# Mutating a nanobody against a Janthinobacterium Mrr domain protein

The target is a restriction endonuclease type IV Mrr domain-containing protein from Janthinobacterium.

Target sequence: MLVRCASQLFNAIRMRRLPEHRRRVGQSRAVLRAVRQFEGEGYAARCLAYLRSVDPLVFEEVVLSALEDAGLMVLRNQRYSGDGGIDGKVWLPGQGWYAVQSKRYGGHVNHHHVAAFGEAIRHLGFGAGLFLHTGRSGAAVYTHLTKSKVVLVSGASLVRLVLGRRAGEEGWS

Starting nanobody, numbered sequentially along the chain: QVQLQESGGGLVQPGGSLRLSCAASGSISSFEALGWYRQPPGKQREWVATIFGNGFLLYADSVKGRFAISRDNAKNTVYLQMNDLKPEDTAVYYCNAFRNGRLSWGQGTQVTVSS

Predicted structure:
Amino acid sequence: MLVRCASQLFNAIRMRRLPEHRRRVGQSRAVLRAVRQFEGEGYAARCLAYLRSVDPLVFEEVVLSALEDAGLMVLRNQRYSGDGGIDGKVWLPGQGWYAVQSKRYGGHVNHHHVAAFGEAIRHLGFGAGLFLHTGRSGAAVYTHLTKSKVVLVSGASLVRLVLGRRAGEEGWS
Amino acid sequence: QVQLQESGGGLVQPGGSLRLSCAASGSISSFEALGWYRQPPGKQREWVATIFGNGFLLYADSVKGRFAISRDNAKNTVYLQMNDLKPEDTAVYYCNAFRNGRLSWGQGTQVTVSS
């Protein structure tokens, strides 16, 4: 077993993922620039509609890039995992690593997807996770979450993350 | 190392409101995270809410829509507005602050929600 063997494997993995990963990250930044230029009444609704139209894999990178823009340490998933996959993880100061998964919806969030994420993060040894989505988080989904450490980010909270703090805006909450 | 002091706790009826304050001994403007935690009787300390350096807010699902975290950098103070309080919100509430790999905690303030 030689150092060159380990280096060759690392380079092969890196080369296989880098162009596609770099492209999606670049596209995510273009998406963020576009939505951050929205003006006038209804900009939040237009932001959500735009995010729903983005390629699903690019949307995953948008969420991770927005978390980085919030000043958080983000590790993007370098491979799409098998069982119950996560998009990456974010370090929440004072709490540790949260698994991250994001999904686009036009309506209410799919409870099965949230439950599957809750099981996946437990299996992977995460103490908590963020599930970010473009849909609505109805009361029923929160009932299922009482048994897991999944924090939902949707609606105004998702828009606030993606747009960041805007000049002249009222307090966020 | 910043020192943190909570205030505003007390006894309140279900459905009532309280505003907690966390005064810092120095500037809070450069902190990466400022947060509130609580320890219910006989239970482990649990996270409540965090405000991050850029203003992004994150809440535990159990308090979402009822609690609001905010900060006033000029006063070096973090707030937790608690509305529609429930008996399960009874706990000692702690604020904390994180910067440069260092985590500072306050002493805690008791909140009791009882009829």
């Amino acid at each position: 077993m030689l150092v060159r063997c380990a280096s060759q494997l690392f380079n092969a993995i890196r080369m296989r993922r880098l162009p596609e990963h770099r492209r999606r990250v670049g596209q995510s930044r273009a998406v963020l620039r576009a939505v951050r230029q929205f003006e006038g009444e209804g900009y939040a609704a237009r932001c959500l509609a735009y995010l729903r139209s983005v390629d699903p894999l690019v949307f995953e990178e948008v969420v991770l890039s927005a978390l980085e823009d919030a000043g958080l340490m983000v590790l993007r998933n370098q491979r799409y995992s098998g069982d119950g996959g996560i998009d990456g993880k974010v370090w929440l100061p004072g709490q540790g690593w949260y698994a991250v998964q994001s999904k686009r919806y036009g309506g209410h969030v799919n409870h099965h997807h949230v439950a599957a994420f809750g099981e996946a993060i437990r299996h992977l040894g995460f103490g908590a996770g963020l599930f970010l989505h473009t849909g609505r988080s109805g009361a029923a989904v929160y009932t299922h979450l009482t048994k897991s450490k999944v924090v939902l980010v949707s609606g105004a909270s998702l828009v606030r993350l993606v747009l960041g703090r805007r000049a002249g805006e009222e307090g966020w909450s | 190392q910043v020192q943190l002091q909570e205030s505003g706790g007390g006894l309140v009826q279900p459905g009532g409101s309280l505003r907690l304050s966390c005064a810092a001994s120095g500037s809070i403007s450069s902190f990466e995270a400022l947060g509130w935690y609580r320890q219910p009787p006989g239970k482990q300390r649990e996270w409540v809410a965090t405000i991050f350096g850029n203003g992004f807010l994150l809440y535990a699902d159990s308090v979402k829509g009822r609690f609001a975290i905010s900060r006033d950098n000029a006063k070096n103070t973090v707030y937790l507005q608690m509305n529609d309080l429930k008996p399960e919100d009874t706990a000692v509430y702690y604020c904390n602050a994180f910067r440069n790999g260092r985590l500072s905690w306050g002493q805690g303030t008791q909140v009791t929600v009882s009829s």

Every structure and every verdict on binding here is computed, not measured.

## Step 1: L58H+L103Y

What happens when polar rings replace binder leucines in CDR2 and CDR3?

Prediction: Affinity is expected to fall sharply, so the starting design remains the incumbent. Binder L58 rests against target L130 and V151, and L103 against target G94, but the mutant cannot be placed reliably. Histidine may suit that greasy patch poorly, though either mutation could be responsible.

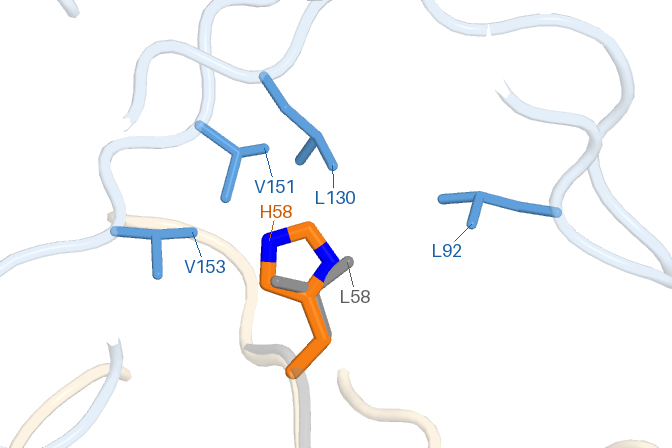
L58H laid onto the earlier pose, with the old side chain gray, the new one orange, and target L92, L130, V151 and V153 blue. Dashes in these pictures mark polar contacts in a single prediction; the text follows the consensus of the predictions, so the two can differ.

## Step 2: N54T

Does threonine serve CDR2 better than asparagine?

Prediction: The calculation is indifferent, and the incumbent stays. Threonine keeps the contact with target A70 and adds G164 and R165, so touching more residues is no guarantee of progress.

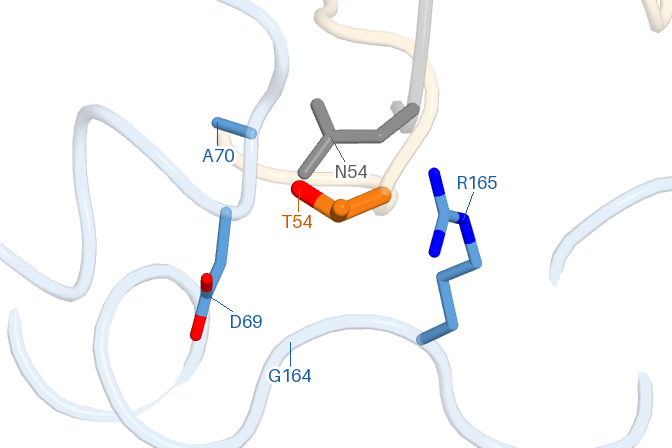
N54T beside target D69, A70, G164 and R165.

## Step 3: L57F+F98Y

What comes of adding a ring in CDR2 and a hydroxyl in CDR3?

Prediction: Expected affinity hardly moves, and the pair is dropped. Binder position 57 trades target W172 for S157 and R160, its backbone hydrogen bonding to S157. Binder Y98 stays on target P93, while binder L58 loses target V151. Gains and losses may cancel.

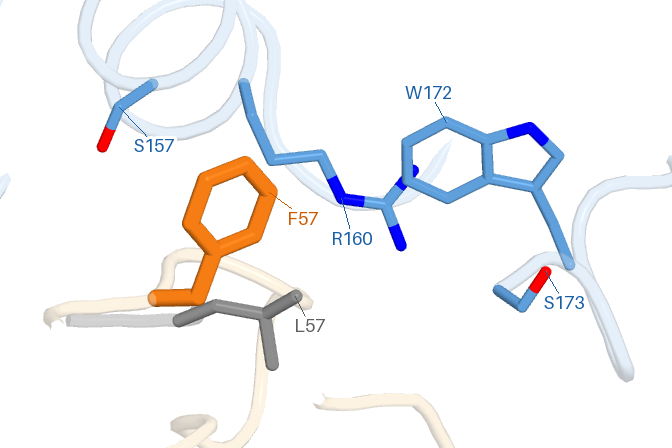
L57F with target S157, R160, W172 and S173.

## Step 4: F52E

Can glutamate replace this CDR2 phenylalanine?

Prediction: The calculation strongly disfavors it. Binder F52 lies against target L72, L92 and P93, and the mutant has no dependable pose. These nonpolar neighbors probably offer a carboxylate nothing in return for shedding its water.

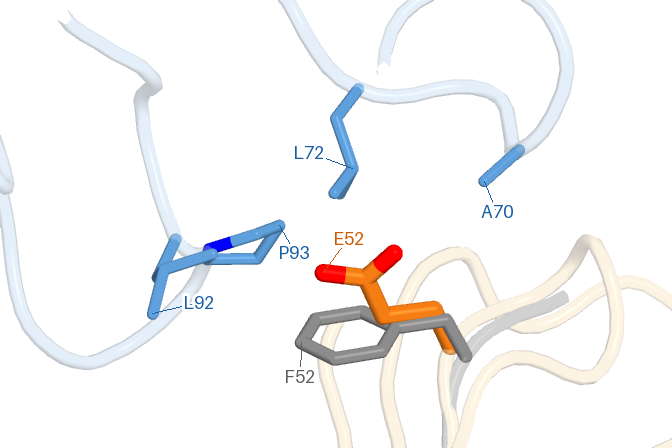
F52E laid onto the earlier pose, near target A70, L72, L92 and P93.

## Step 5: L57M

How does a flexible methionine fare in place of this CDR2 leucine?

Prediction: Affinity is expected to stay about level, so leucine remains. The side chain exchanges target W172 for R160, apparently an even trade.

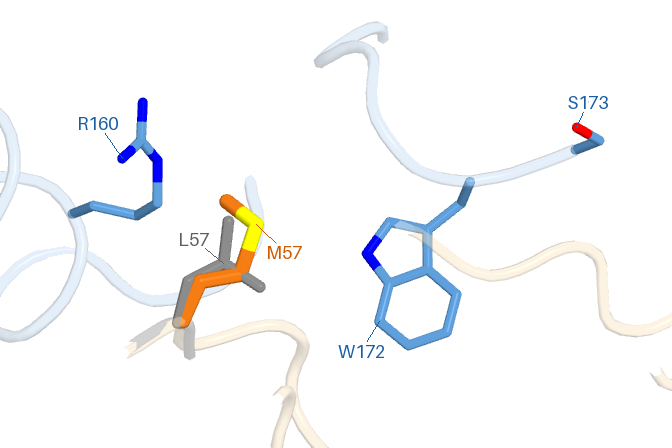
L57M with target R160, W172 and S173.

## Step 6: F52W+F98Q

What if CDR2 gains a larger ring while CDR3 swaps a ring for an amide?

Prediction: The pair is expected to reduce affinity. Binder W52 still meets target L72, L92 and P93, and binder Q98 still meets P93, so the contacts do not explain the loss. Crowding by tryptophan or the polarity of glutamine could contribute.

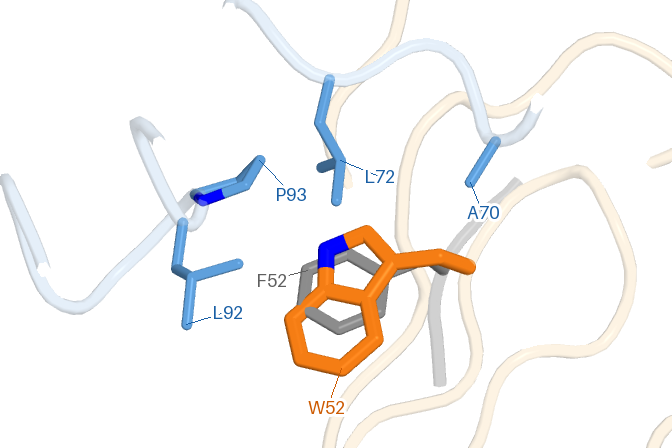
F52W among target A70, L72, L92 and P93.

## Step 7: F56W

How does tryptophan compare with phenylalanine at this CDR2 position?

Prediction: It is expected to enhance affinity greatly, and the mutant becomes the incumbent. Where F56 touches only target L161, W56 also reaches L67, L72, W172 and S173. The backbone of binder N54 gains hydrogen bonds to target R165 and W172, and binder G55 pairs backbone to backbone with W172. The broader indole seems to fill a hydrophobic hollow and settle the loop around it.

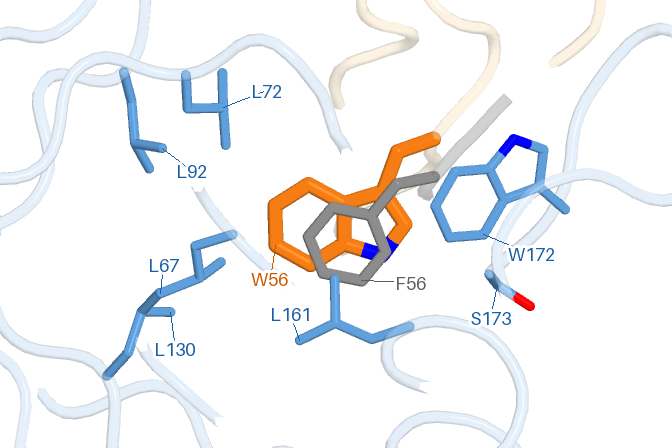
F56W with target L67, L72, L161, W172 and S173.

## Step 8: L58Y

Does a larger side chain also suit nearby CDR2 position 58?

Prediction: Tyrosine is heavily disfavored by the calculation. Leucine's fit against target L130 and V151 gives way to a complex that cannot be modelled with confidence. The phenol may be too bulky or too polar here.

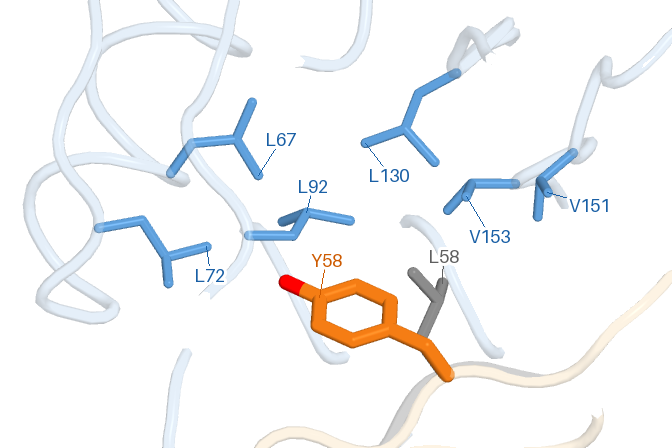
L58Y laid onto the earlier pose, near target L92, L130, V151 and V153.

## Step 9: L58I

What about leucine's isomer at the same position?

Prediction: This too is expected to reduce affinity steeply. Isoleucine leaves target L130 and V151 and only grazes L92. Binder F52 gains target L72, but binder E32 loses target P93, and binder N54 loses hydrogen bonds to target A70 and R165. Since hydrophobicity is similar, leucine's shape probably matters.

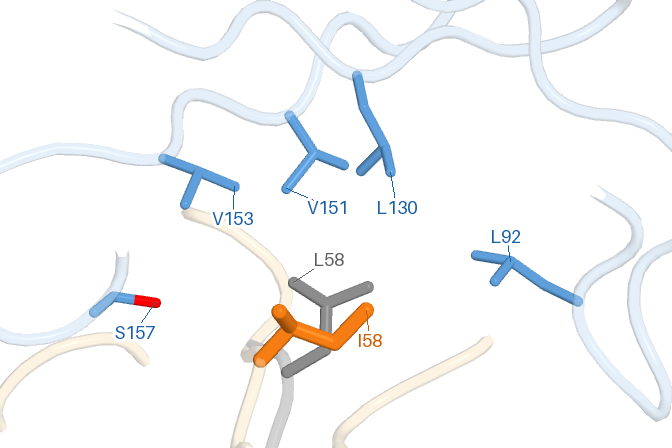
L58I with target L92, L130, V151, V153 and S157.

## Step 10: G53R

What follows when a CDR2 glycine becomes a long, charged arginine?

Prediction: The calculation favors it, and R53 joins W56 in the incumbent. Glycine only brushes target R165, and arginine has no lasting target contact, so the benefit looks indirect. Binder F52 gains target L72, while binder framework residue R71 forms a hydrogen bond to the backbone of target E170 and no longer sits close to target R165. Separating those positive charges may help.

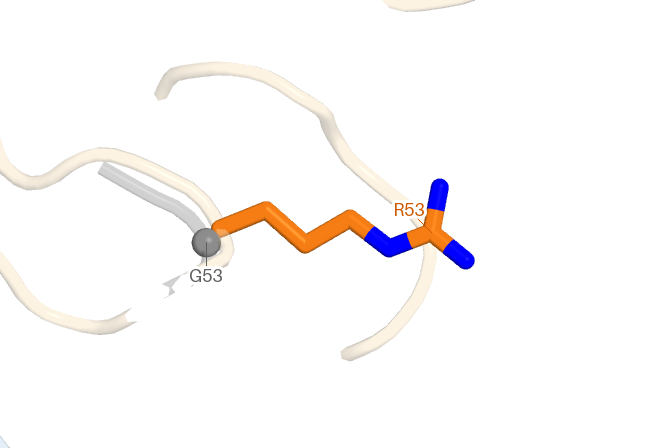
G53R, with no target residue near enough to draw.

## Step 11: E32R+F98L

How does a charge reversal in CDR1 combine with a smaller hydrophobic residue in CDR3?

Prediction: A large drop in affinity is expected. Binder position 32 leaves target P93 to hydrogen bond with the backbone of G71, and position 98 keeps target P93 but loses G94. The pose shifts: binder Y37 gains contacts along target P93 to Q95, while binder T50, F52 and N54 each lose an interaction. Neither mutation can be blamed alone.

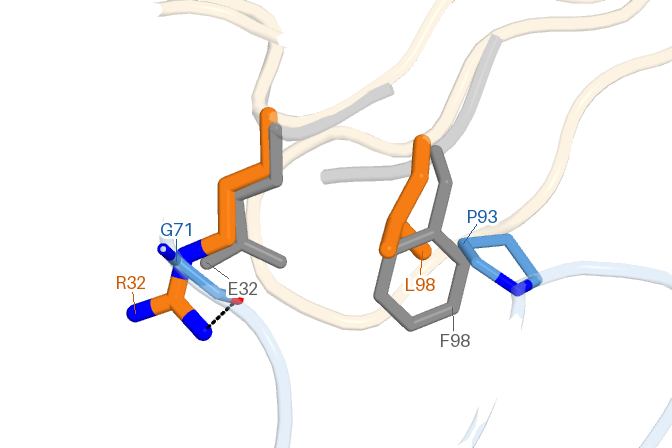
E32R+F98L near target G71 and P93, with the old binder laid onto the new pose.

## Step 12: W56M

Can methionine stand in for the CDR2 tryptophan?

Prediction: The swap is strongly disfavored by the calculation. In the incumbent, W56 spans target L67, A70, L72, L161 and W172, whereas no trustworthy pose emerges with M56. A thin, flexible chain presumably cannot cover the same surface.

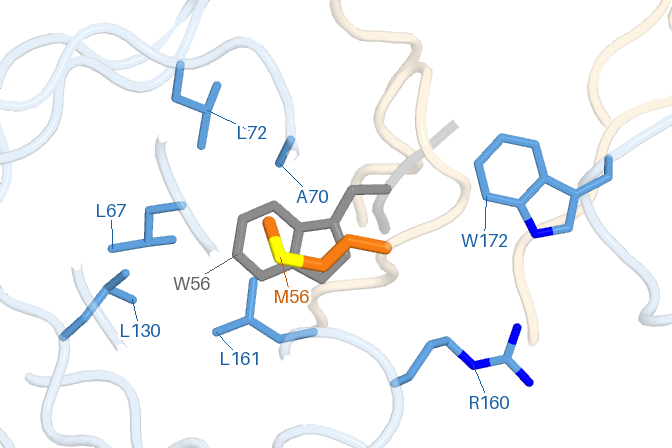
W56M with target L67, A70, L72, L161 and W172.

## Step 13: F31I

Does it matter if CDR1 exchanges a ring for isoleucine?

Prediction: Expected affinity is essentially unchanged, and F31 stays. Neither side chain holds a contact with the target, and binder D61 loses target V151 at no evident cost.

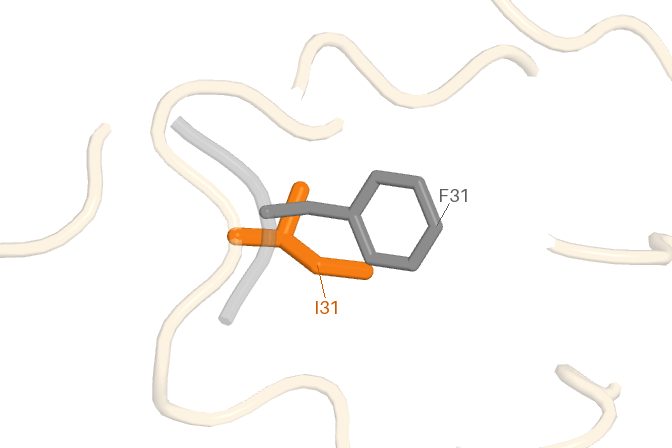
F31I, with no target residue within drawing distance.

## Step 14: N54K+W56I

What do lysine and isoleucine do together in CDR2?

Prediction: They are expected to reduce affinity severely. The incumbent's N54 hydrogen bonds to target A70 and R165, and its W56 covers the patch around target L161, but the mutant's placement is uncertain. Step 12 makes the missing indole a likely cause, although lysine's share is unknown.

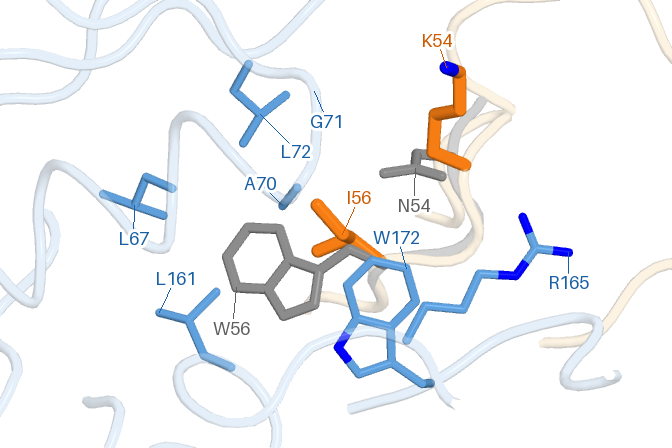
N54K+W56I laid onto the earlier pose, near target L67, A70, L72, L161, R165 and W172.

## Step 15: S30G

What is the effect of trimming a CDR1 serine to glycine?

Prediction: The calculation has no real preference, so serine is retained. Neither residue steadily touches the target, which likely explains the tolerance.

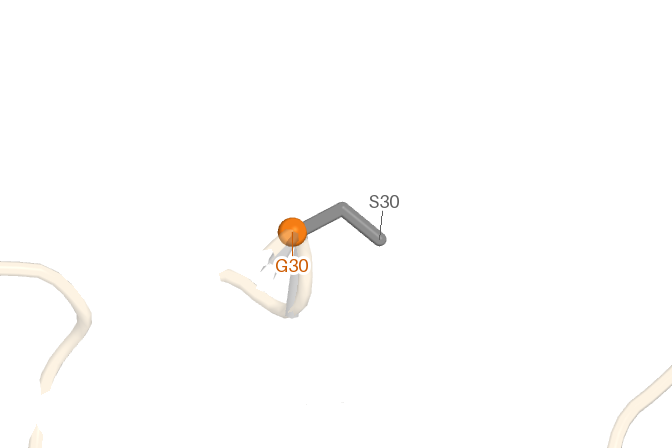
S30G, with no target residue close enough to show.

## Step 16: L57H

How does histidine do at CDR2 position 57?

Prediction: It is disfavored by the calculation. Leucine lies along target G171, W172 and S173, pairing backbones with W172, whereas histidine turns to hydrogen bond with target R160. Binder W56 gains target V153 and S157, but binder N54 and G55 lose hydrogen bonds to target A70, R165 and W172. Turning toward R160 is neutral in steps 3 and 5, so it may be costly only once the loop has its backbone pairing with W172.

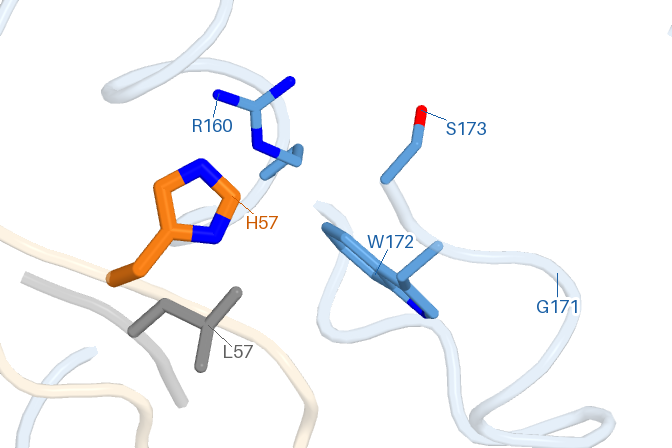
L57H with target R160, G171, W172 and S173.

## Step 17: F52V

Does a compact valine suit CDR2 position 52?

Prediction: Valine is expected to reduce affinity. It touches target A70 and L72, giving up L92 and P93. Binder N54, G55 and W56 change contacts just as in step 16, suggesting that phenylalanine's reach helps position the whole loop.

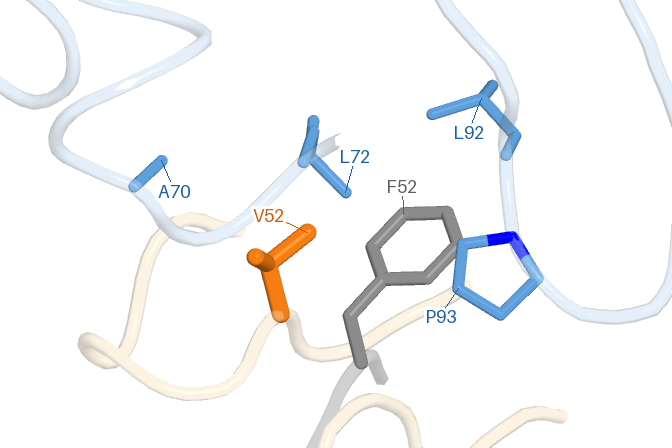
F52V with target A70, L72, L92 and P93.

## Step 18: N54T+F98Y

What happens when the CDR2 threonine and CDR3 tyrosine are tried together on this incumbent?

Prediction: The pair is expected to enhance affinity and is carried forward. Binder T54 keeps the hydrogen bonds to target A70 and R165 but no longer touches W172, and binder Y98 covers target P93 and G94 as phenylalanine does. These contacts do not explain the gain, and neither mutation earns sole credit. Both appear in neutral variants in steps 2 and 3, so their value may depend on each other or on the mutations kept since.

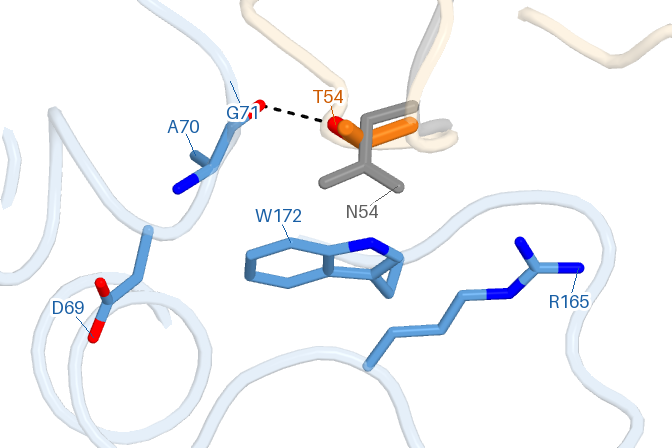
N54T beside target D69, A70, G71, R165 and W172.

## G53R+N54T+F56W+F98Y

The best design overall carries these four mutations. The calculation strongly favors it over the start and models its interface with confidence.

Final sequence: QVQLQESGGGLVQPGGSLRLSCAASGSISSFEALGWYRQPPGKQREWVATIFRTGWLLYADSVKGRFAISRDNAKNTVYLQMNDLKPEDTAVYYCNAYRNGRLSWGQGTQVTVSS

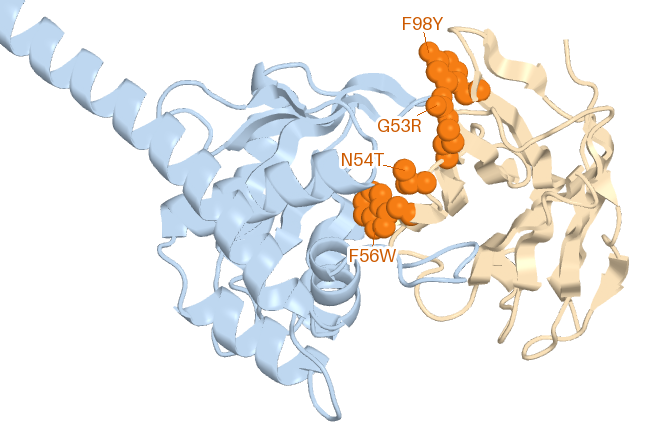
The whole final complex, with the target pale blue, the binder pale orange and the mutated side chains as orange spheres.

## What this target wants from a binder

The predictions favor a hydrophobic CDR2 with closely fitted shapes. They prefer a broad tryptophan at binder position 56 against target L67, L72, L161 and W172, phenylalanine at 52 against target L72, L92 and P93, and leucine at 58 against target L130 and V151. Hydrogen bonds appear to secure this loop, linking binder T54 to target A70 and R165, and binder G55 and L57 to the backbone of target W172.

Around that core, the favored design has an aromatic ring at binder position 98 over target P93 and G94, and an arginine at 53 that seems to act indirectly. Binder T50 hydrogen bonds to target Q95, while the framework's D61, K64 and R71 bond to the target backbone, though none of these four is varied.

The predictions argue against shrinking binder position 56, placing glutamate or valine at 52, putting histidine at 57, or replacing L58 with either a ring or its isomer. They show little to gain from the changes tried at binder positions 30 and 31, which lack steady contact with the target.